User: This site poses a mixed chemical problem: tyrosine rings, basic side chains that want an opposite charge, and loops whose exposed backbone wants hydrogen-bond partners. How might one nanobody answer all three? The target is a glutaredoxin domain-containing protein from the Bacillus cereus group.
Target sequence: MKEIILYGHDRCPYCVNAKDWLGKNSIPFMMKDTTIKENYDEYVEYKEQGVPLLIVKDLENNTEAKILGFSPDAYAKKLGK
Starting nanobody: QVQLQESGGGLVQAGGSLRLSCVASGRSISDDEVVWFRQAPGKERKFVAAIVLDATHYAESVKGRFTISRDNAKNTVHLQMNSLKPEDTAVYYCHSFPFTGGPSYWGKGTQVTVSS

Structure prediction before any mutation:
């Protein structure tokens, strides 16, 4: 239904916090490390740079949301928690 | 408060080299994602190169010719540009994305002109 991707890296404290929040809320997601070329190429095309970057794709409605930075309130609102 | 200043641009003949610098003041950019973009007259701004921690990334059009590097002691990111072509002519901007989130910062740009 929803495809969830988190762009970032492990030296980023907010990226670590975002991963922890998603895990604690049982939200499946794919972590994409921006130090890896293929992931960076995808990330740069969103033209919303900065980490963490959360991409929430609603495959049923063919819509996409971008959340720059980690905010528990913003994540909860977007992900229905 | 936070400022990025590009330098090192200029006029150079095709095949030549230039070294751009992006110096930050107001905060450390040592852990930031730092990106060079370029914009030719009448064209959209384009990605050139980025440094994320120790990883470097390049647009295909500059791969093998340009090298991005970071000098944390001087709070500076460099772009070494070799084998320059007229197509590299543009204003080059550095852009810094804090690793902690929040607003990004642009430099004012430095002109690079490559004559044939």
């Amino acid at each position: 239904m929803k495809e969830i991707i988190l762009y970032g890296h492990d030296r980023c404290p907010y990226c670590v916090n975002a991963k922890d929040w998603l895990g604690k809320n049982s939200i499946p997601f794919m972590m994409k490390d921006t130090t890896i070329k293929e992931n960076y190429d995808e990330y740069v095309e969103y033209k919303e740079q900065g980490v963490p970057l959360l991409i929430v794709k609603d495959l049923e409605n063919n819509t996409e949301a971008k959340i720059l930075g980690f905010s528990p309130d913003a994540y909860a609102k977007k992900l229905g928690k | 408060q936070v400022q990025l200043q590009e330098s090192g641009g200029g006029l150079v003949q095709a095949g030549g080299s230039l070294r751009l610098s992006c110096v930050a003041s107001g905060r450390s950019i040592s852990d930031d994602e730092v990106v060079w973009f370029r914009q030719a007259p009448g064209k959209e701004r384009k990605f050139v190169a980025a440094i994320v921690l120790d990883a470097t990334h390049y647009a295909e059009s500059v791969k093998g010719r340009f090298t991005i590097s970071r000098d944390n002691a001087k709070n500076t990111v460099h772009l070494q540009m070799n084998s320059l072509k007229p197509e590299d002519t543009a204003v080059y901007y550095c852009h810094s994305f804090p690793f902690t989130g929040g607003p990004s910062y642009w430099g004012k740009g430095t002109q690079v002109t490559v004559s044939s």

Expert: Substitution by substitution, against the incumbent, the best design so far. Both the structures and the verdicts on binding here are computed; none of them has been measured. In the starting model, binder E33 in CDR1 hydrogen-bonds to target Y40, Y43 and Q49, while binder D31 forms a salt bridge with target R11. CDR2 lies along target T35 and Y40, and CDR3 reaches Q49 and P13.

User: Take CDR3 first. Round 1 makes F97L and F99L together. In the starting design, F97 packs against target Q49 and F99 against target P13. Can leucine stand in for both rings?

Expert: The predicted effect is strongly negative, so the starting design remains the incumbent. The model finds no reliable placement for either leucine, so there are no new contacts to read. Leucine is greasy but lacks a flat aromatic face, which may matter here, though the pair doesn't show which position is responsible.

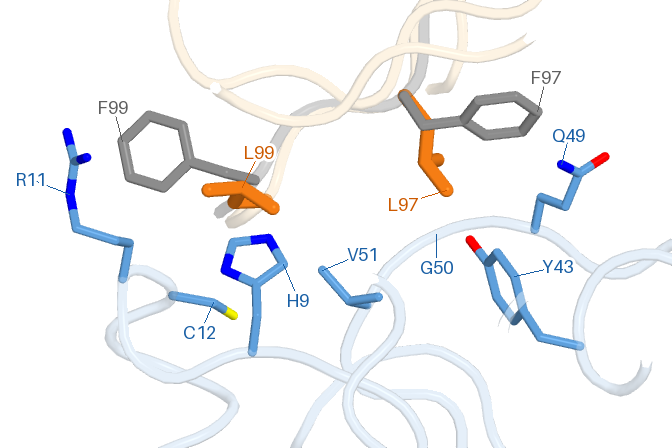
F97L and F99L near target H9, R11, C12 and Q49, with old side chains gray, new ones orange and target residues blue, the variant laid onto the earlier design's pose. Throughout, dashed lines are the polar contacts of just the one model drawn; only those that persist from model to model count as bonds in the text.

User: Round 2 moves to CDR2 with H57F. H57 hydrogen-bonds through its side chain to the backbone of target T34 and packs on T35 and Y40. What does a phenylalanine do there?

Expert: Here the predicted effect is negative, and H57 stays. F57 still packs on T35 and Y40 and adds K37, but it can't replace the hydrogen bond to T34. In this background, the extra ring contact probably doesn't repay that loss.

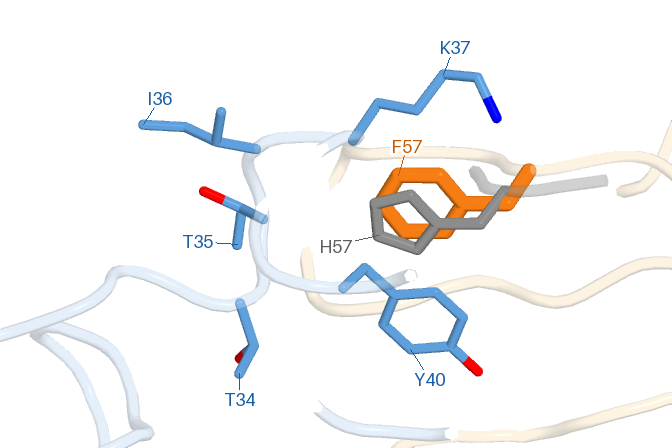
H57F beside target T34, T35, I36, K37 and Y40.

User: Round 3 combines three CDR3 substitutions: F97V, T100N and G101L. F97 packs on target Q49, T100 only grazes Y14, and G101 makes slight contact with Y14 and V51.

Expert: This one is predicted to be positive, and the triple substitution becomes the incumbent. V97 keeps the Q49 contact. N100 packs on target Y14 and G69, its side chain hydrogen-bonds to the backbone of F70, and its own backbone pairs with that of V51. L101 packs on G69, and the unchanged F99 now also meets Y14. The added polar and greasy contacts plausibly help, but the three changes arrive together, so none can claim the credit.

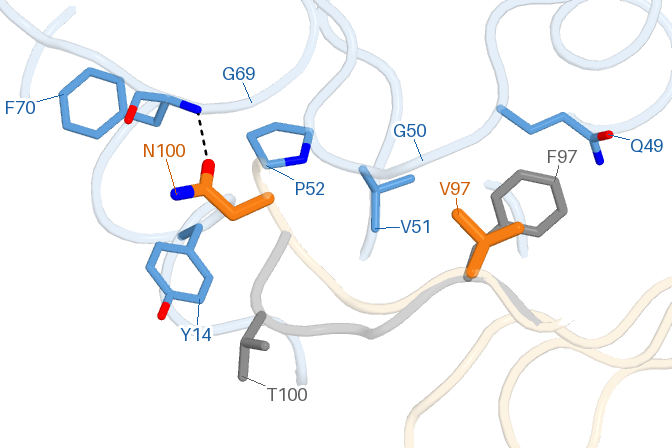
T100N and F97V near target Y14, Q49, V51, G69 and F70, with the old binder laid onto the new pose.

User: Round 4 puts the largest side chain into CDR2: V52W. In the incumbent, V52 packs on target Y40. Would a bigger aromatic surface suit that tyrosine?

Expert: The predicted effect is strongly negative, and V52 is retained. The model no longer places W52 with any confidence. Tryptophan is far bulkier than valine, so a lack of room is the likely reason.

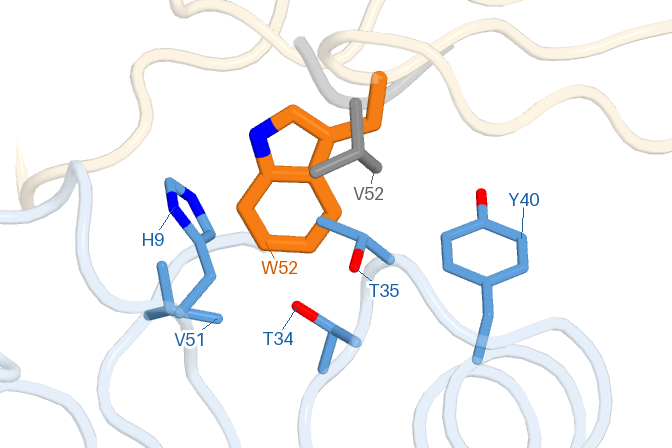
V52W near target H9, T34, T35, Y40 and V51.

User: Round 5 is a smaller change, T56N, also in CDR2. T56 uses its backbone to hydrogen-bond with target K37.

Expert: The predicted effect is neutral, about level with the incumbent, so T56N isn't carried forward. N56 has no lasting contact with the target, but the binder's E60 now forms a salt bridge with K37. One polar link to the lysine may simply be making up for the other.

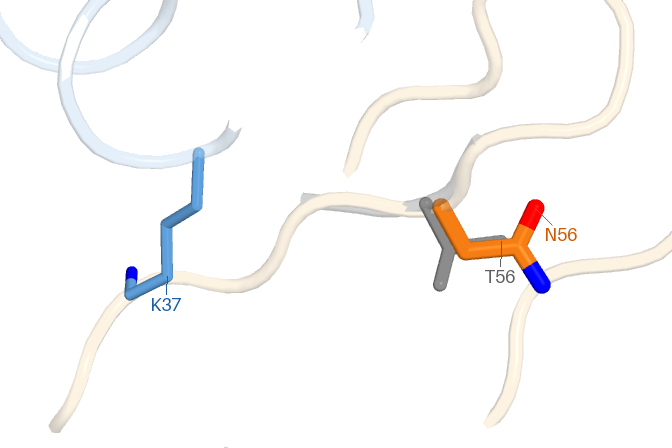
T56N beside target K37.

User: Round 6 tests F99L alone. In the incumbent, F99 in CDR3 packs on target H9, C12, P13 and Y14.

Expert: Strongly negative, by prediction, and F99 stays. L99 gets no dependable pose. With F97 already replaced by valine, this isolates position 99: leucine is greasy too, so the aromatic ring itself seems to matter.

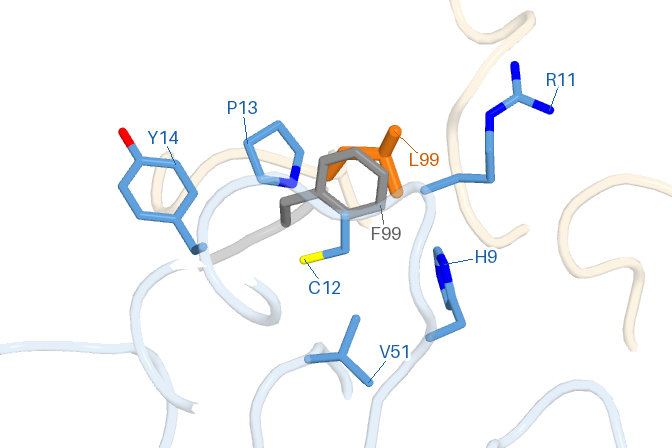
F99L near target H9, R11, C12, P13, Y14 and V51.

User: Round 7 is A55H in CDR2. A55 is a tiny side chain packed on target T35. Could histidine add a polar contact?

Expert: None that the model can show: the predicted effect is strongly negative, H55 has no trustworthy position, and A55 remains. Histidine is much larger than alanine, so crowding is a reasonable inference.

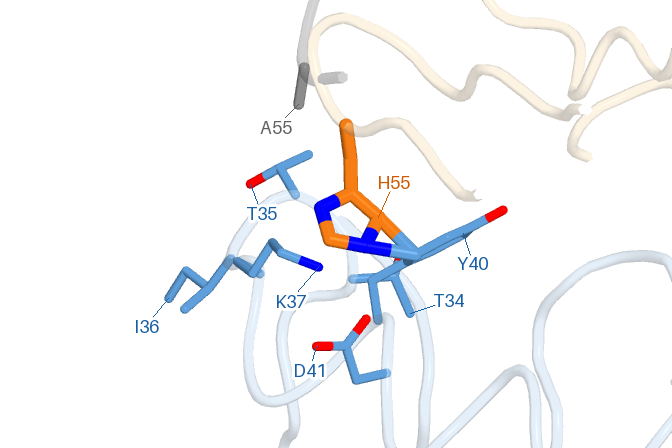
A55H near target T34, T35, I36, K37, Y40 and D41.

User: Round 8 brings H57F back, now with N100R and L101F. In the incumbent, H57 holds the T34 backbone and packs on T35, K37 and Y40; N100 has its polar contacts with V51 and F70 and packs on Y14 and G69; L101 packs on G69.

Expert: The combination is predicted to be strongly negative, and the incumbent is unchanged. F57 packs on T35, I36, K37 and Y40, and F101 reaches Y14, G69 and F70. R100, however, keeps no steady contact, and framework F47 loses V44. The missing N100 hydrogen bonds are a likely cost, though the three changes can't be separated.

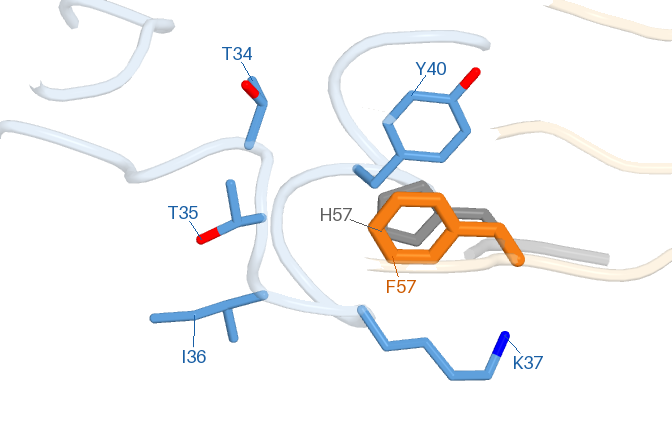
H57F beside target T34, T35, I36, K37 and Y40.

User: Round 9 makes V52Q, V97N and F99M. V52 packs on target Y40, V97 on Q49, and F99 on H9, C12, P13 and Y14.

Expert: Again the predicted effect is strongly negative, and all three old residues stay. No new side chain is placed reliably. Two greasy residues turn polar and the F99 ring is lost, any of which could hurt; the round doesn't say which does.

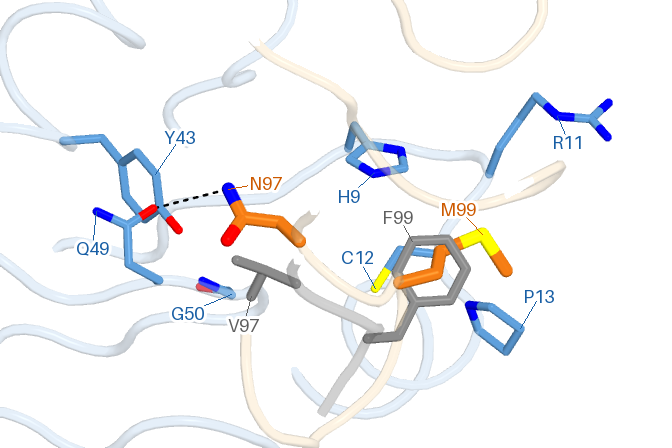
F99M and V97N near target H9, C12, P13, Y43 and Q49.

User: Round 10 pairs H57A with F99P. That takes away the H57 side chain, which bonds to the T34 backbone and packs on T35, K37 and Y40, and the F99 ring among H9, C12, P13 and Y14.

Expert: The prediction is strongly negative, so the incumbent holds. Neither A57 nor P99 has a credible pose. Both replacements give up an aromatic side chain, a likely loss, but their shares can't be divided.

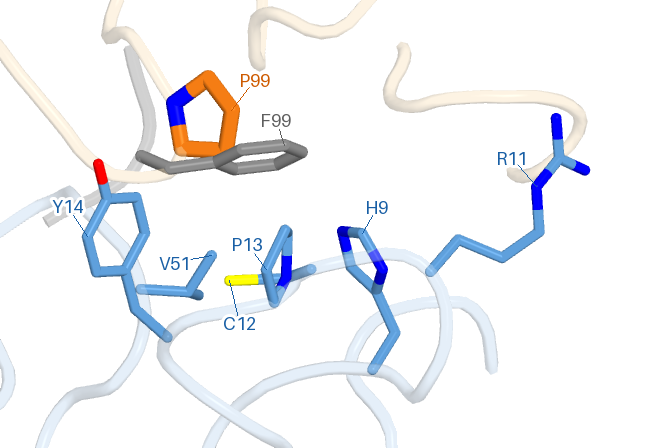
F99P near target H9, C12, P13, Y14 and V51, the variant laid onto the earlier design's pose.

User: Round 11 is N100F alone. It trades the asparagine that bonds to V51 and F70 for a ring that might prefer target Y14.

Expert: The predicted effect is strongly negative, and N100 stays. F100 does pack on Y14, but both hydrogen bonds and the G69 contact vanish, and F99 loses H9 and Y14. An aromatic contact appears to be a poor exchange for asparagine's polar ones.

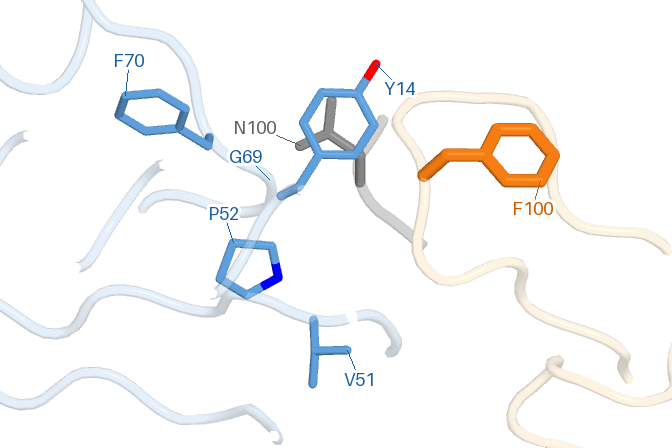
N100F near target Y14, V51, P52, G69 and F70.

User: Round 12 joins D54E to H57F, both in CDR2. D54 has no steady target contact, while H57 has its T34 hydrogen bond and packs on T35, K37 and Y40.

Expert: Now the predicted effect is positive, and E54 and F57 both enter the incumbent. E54 forms a salt bridge with target R11, and F57 packs on T35, I36, K37 and Y40. The T34 hydrogen bond goes, as does the contact between F47 and V44. Glutamate's longer acidic side chain may be what reaches R11. H57F alone was negative on the starting design, but CDR3 differed then, so the pair's gain can't be assigned to either change.

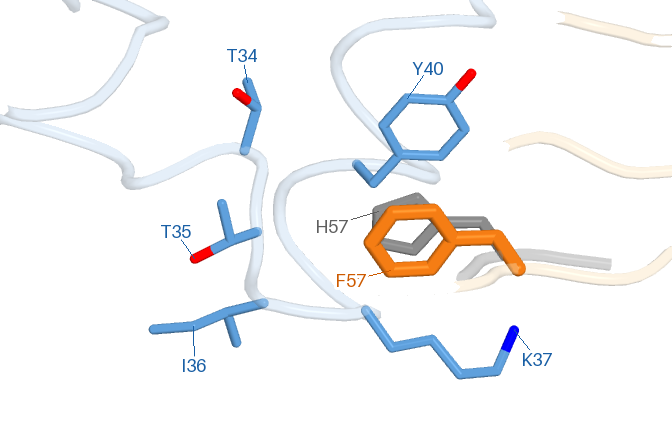
H57F beside target T34, T35, I36, K37 and Y40.

User: Round 13 repeats N100F on this new incumbent, where N100 has the same contacts with Y14, V51, G69 and F70. Does the changed CDR2 alter the answer?

Expert: It doesn't: the predicted effect is strongly negative once more, and N100 stays. F100 packs on Y14 without either hydrogen bond, while F99 loses H9 and V51 and L101 loses G69. The same inference holds, that a ring can't supply what the polar side chain does.

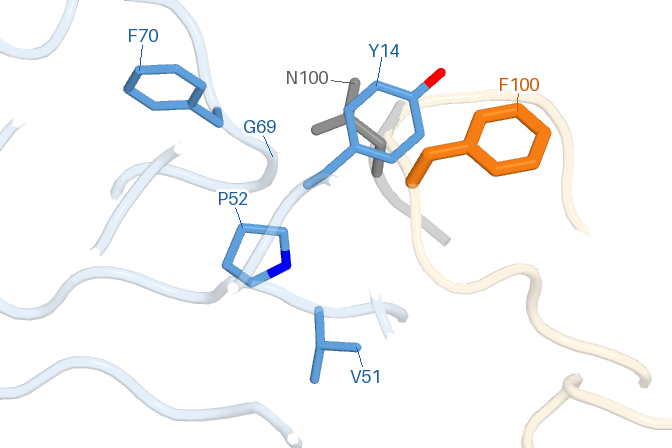
N100F near target Y14, V51, P52, G69 and F70, in the later background.

User: Round 14 makes E33M in CDR1 and L53T in CDR2. E33 hydrogen-bonds to target Y40, Y43 and Q49 and packs on both tyrosines; L53 packs on H9 and R11.

Expert: Strongly negative is the prediction, and both old residues are kept. Neither M33 nor T53 settles into a confident position. Methionine can't replace the charged group that serves three polar partners, a probable cost, though L53T may contribute too.

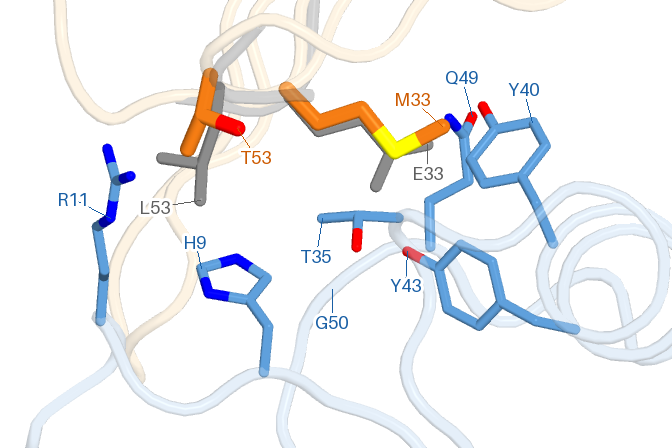
E33M and L53T near target H9, R11, Y40, Y43 and Q49, the variant laid onto the earlier design's pose.

User: Round 15 is P103G, in CDR3 but away from the target. P103 has no steady contact with it.

Expert: The predicted effect is positive, and G103 joins the incumbent. G103 doesn't touch the target either, so the contacts don't explain the gain.

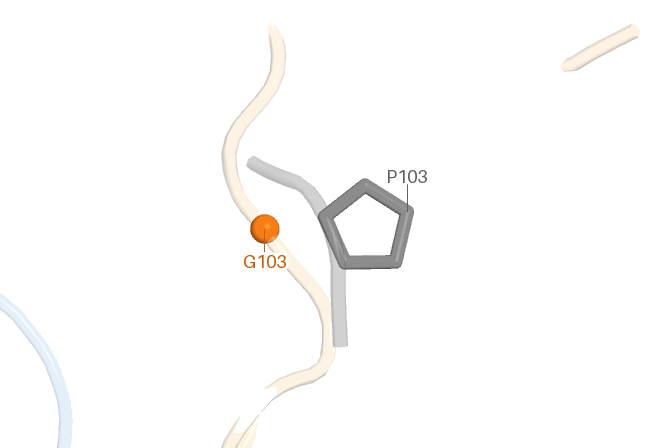
P103G, with no target residue close enough to be drawn.

User: Round 16 makes E33I, N100L and L101V. E33 serves Y40, Y43 and Q49; N100 serves V51 and F70 and packs on Y14 and G69; L101 packs on L68 and G69.

Expert: This is predicted to be strongly negative, leaving the incumbent alone. None of the three has a pose worth reading. Two polar residues become purely greasy, which probably strands their hydrogen-bonding partners, but the blame can't be split.

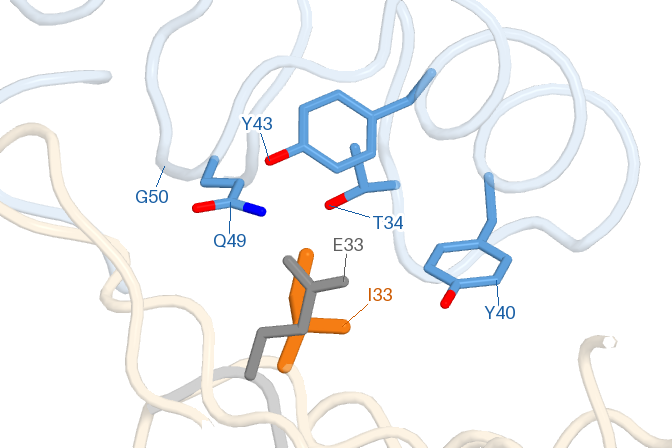
E33I near target T34, Y40, Y43, Q49 and G50.

User: Round 17 makes E33Y, F99M and N100S. Y33 and S100 can still hydrogen-bond, at least. The old E33 and N100 contacts are as before, and F99 packs on H9, C12, P13, Y14 and V51.

Expert: Even so, the predicted effect is strongly negative, and the incumbent stands. The model places none of the new residues reliably. Tyrosine lacks glutamate's charge and methionine lacks a ring, either of which may matter; the combination hides their separate effects.

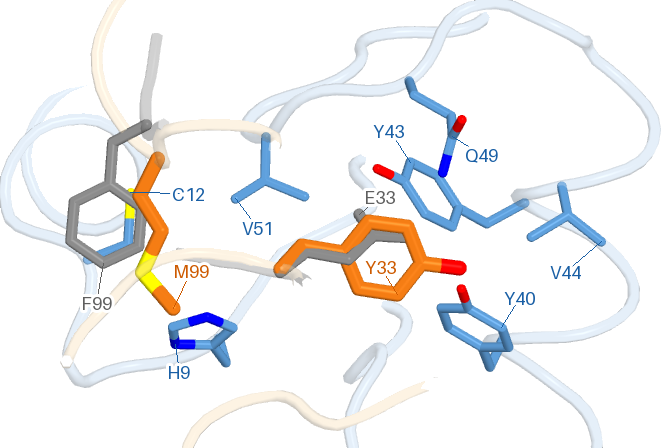
E33Y and F99M near target H9, C12, Y40, Y43, Q49 and V51, the variant laid onto the earlier design's pose.

User: Round 18 makes A50T and V52N in CDR2. Both old residues are small and pack on target Y40.

Expert: The predicted effect is strongly negative, and A50 and V52 stay. T50 and N52 lack a confident placement. Both substitutions add polarity beside a tyrosine ring, a plausible but unseparated cause.

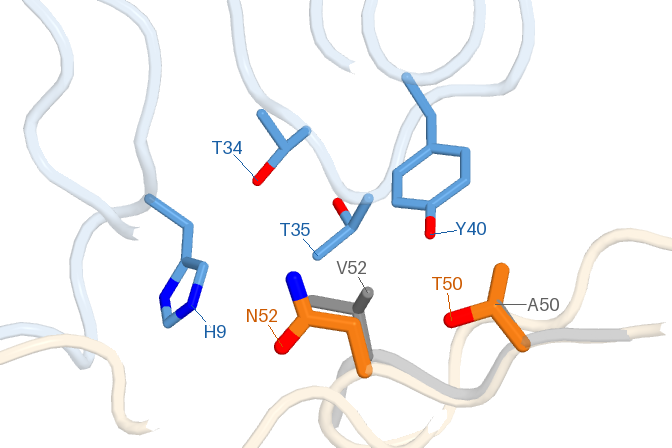
V52N and A50T near target H9, T34, T35 and Y40, the variant laid onto the earlier design's pose.

User: Which design is best overall, then?

Expert: The incumbent from round 15, carrying F97V, T100N, G101L, D54E, H57F and P103G. It is predicted to be far better than the start, with moderate confidence in its interface; whether it really binds is unknown.
Final design: QVQLQESGGGLVQAGGSLRLSCVASGRSISDDEVVWFRQAPGKERKFVAAIVLEATFYAESVKGRFTISRDNAKNTVHLQMNSLKPEDTAVYYCHSVPFNLGGSYWGKGTQVTVSS

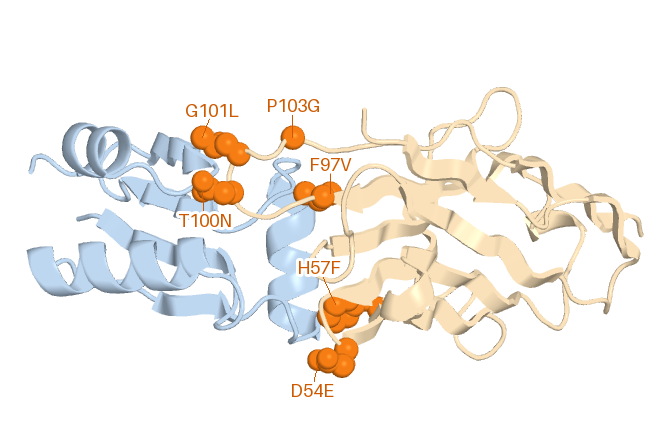
The whole final complex, target pale blue and binder pale orange, with side chains that differ from the start as orange spheres.

User: What does this target want from a binder?

Expert: The predictions favor an aromatic ring at 99, against H9, C12, P13, Y14 and V51; leucine fails there even alone. They favor asparagine at 100, bonding to the V51 and F70 backbone, and N100F fails in two backgrounds. An acid at 33 suits Y40, Y43 and Q49, though its replacements were only tried alongside other changes.

In CDR2, the models favor small residues at 50, 52 and 55, beside Y40 and T35. V52W and A55H fail alone; the polar replacements at 50 and 52 fail only in combinations. L53 packs on H9, R11 and T35, but its own importance isn't isolated. E54 with F57 is favored as a pair, offering a negative charge to R11 and a ring to T35, I36, K37 and Y40. V97 and L101 are favored as part of their trio, against Q49 and against L68 and G69.

What to avoid, then, is bulk at 52 or 55, loss of the ring at 99, and trading N100's hydrogen bonds for greasy surface. G103 is a reminder that a predicted gain can come without any visible contact.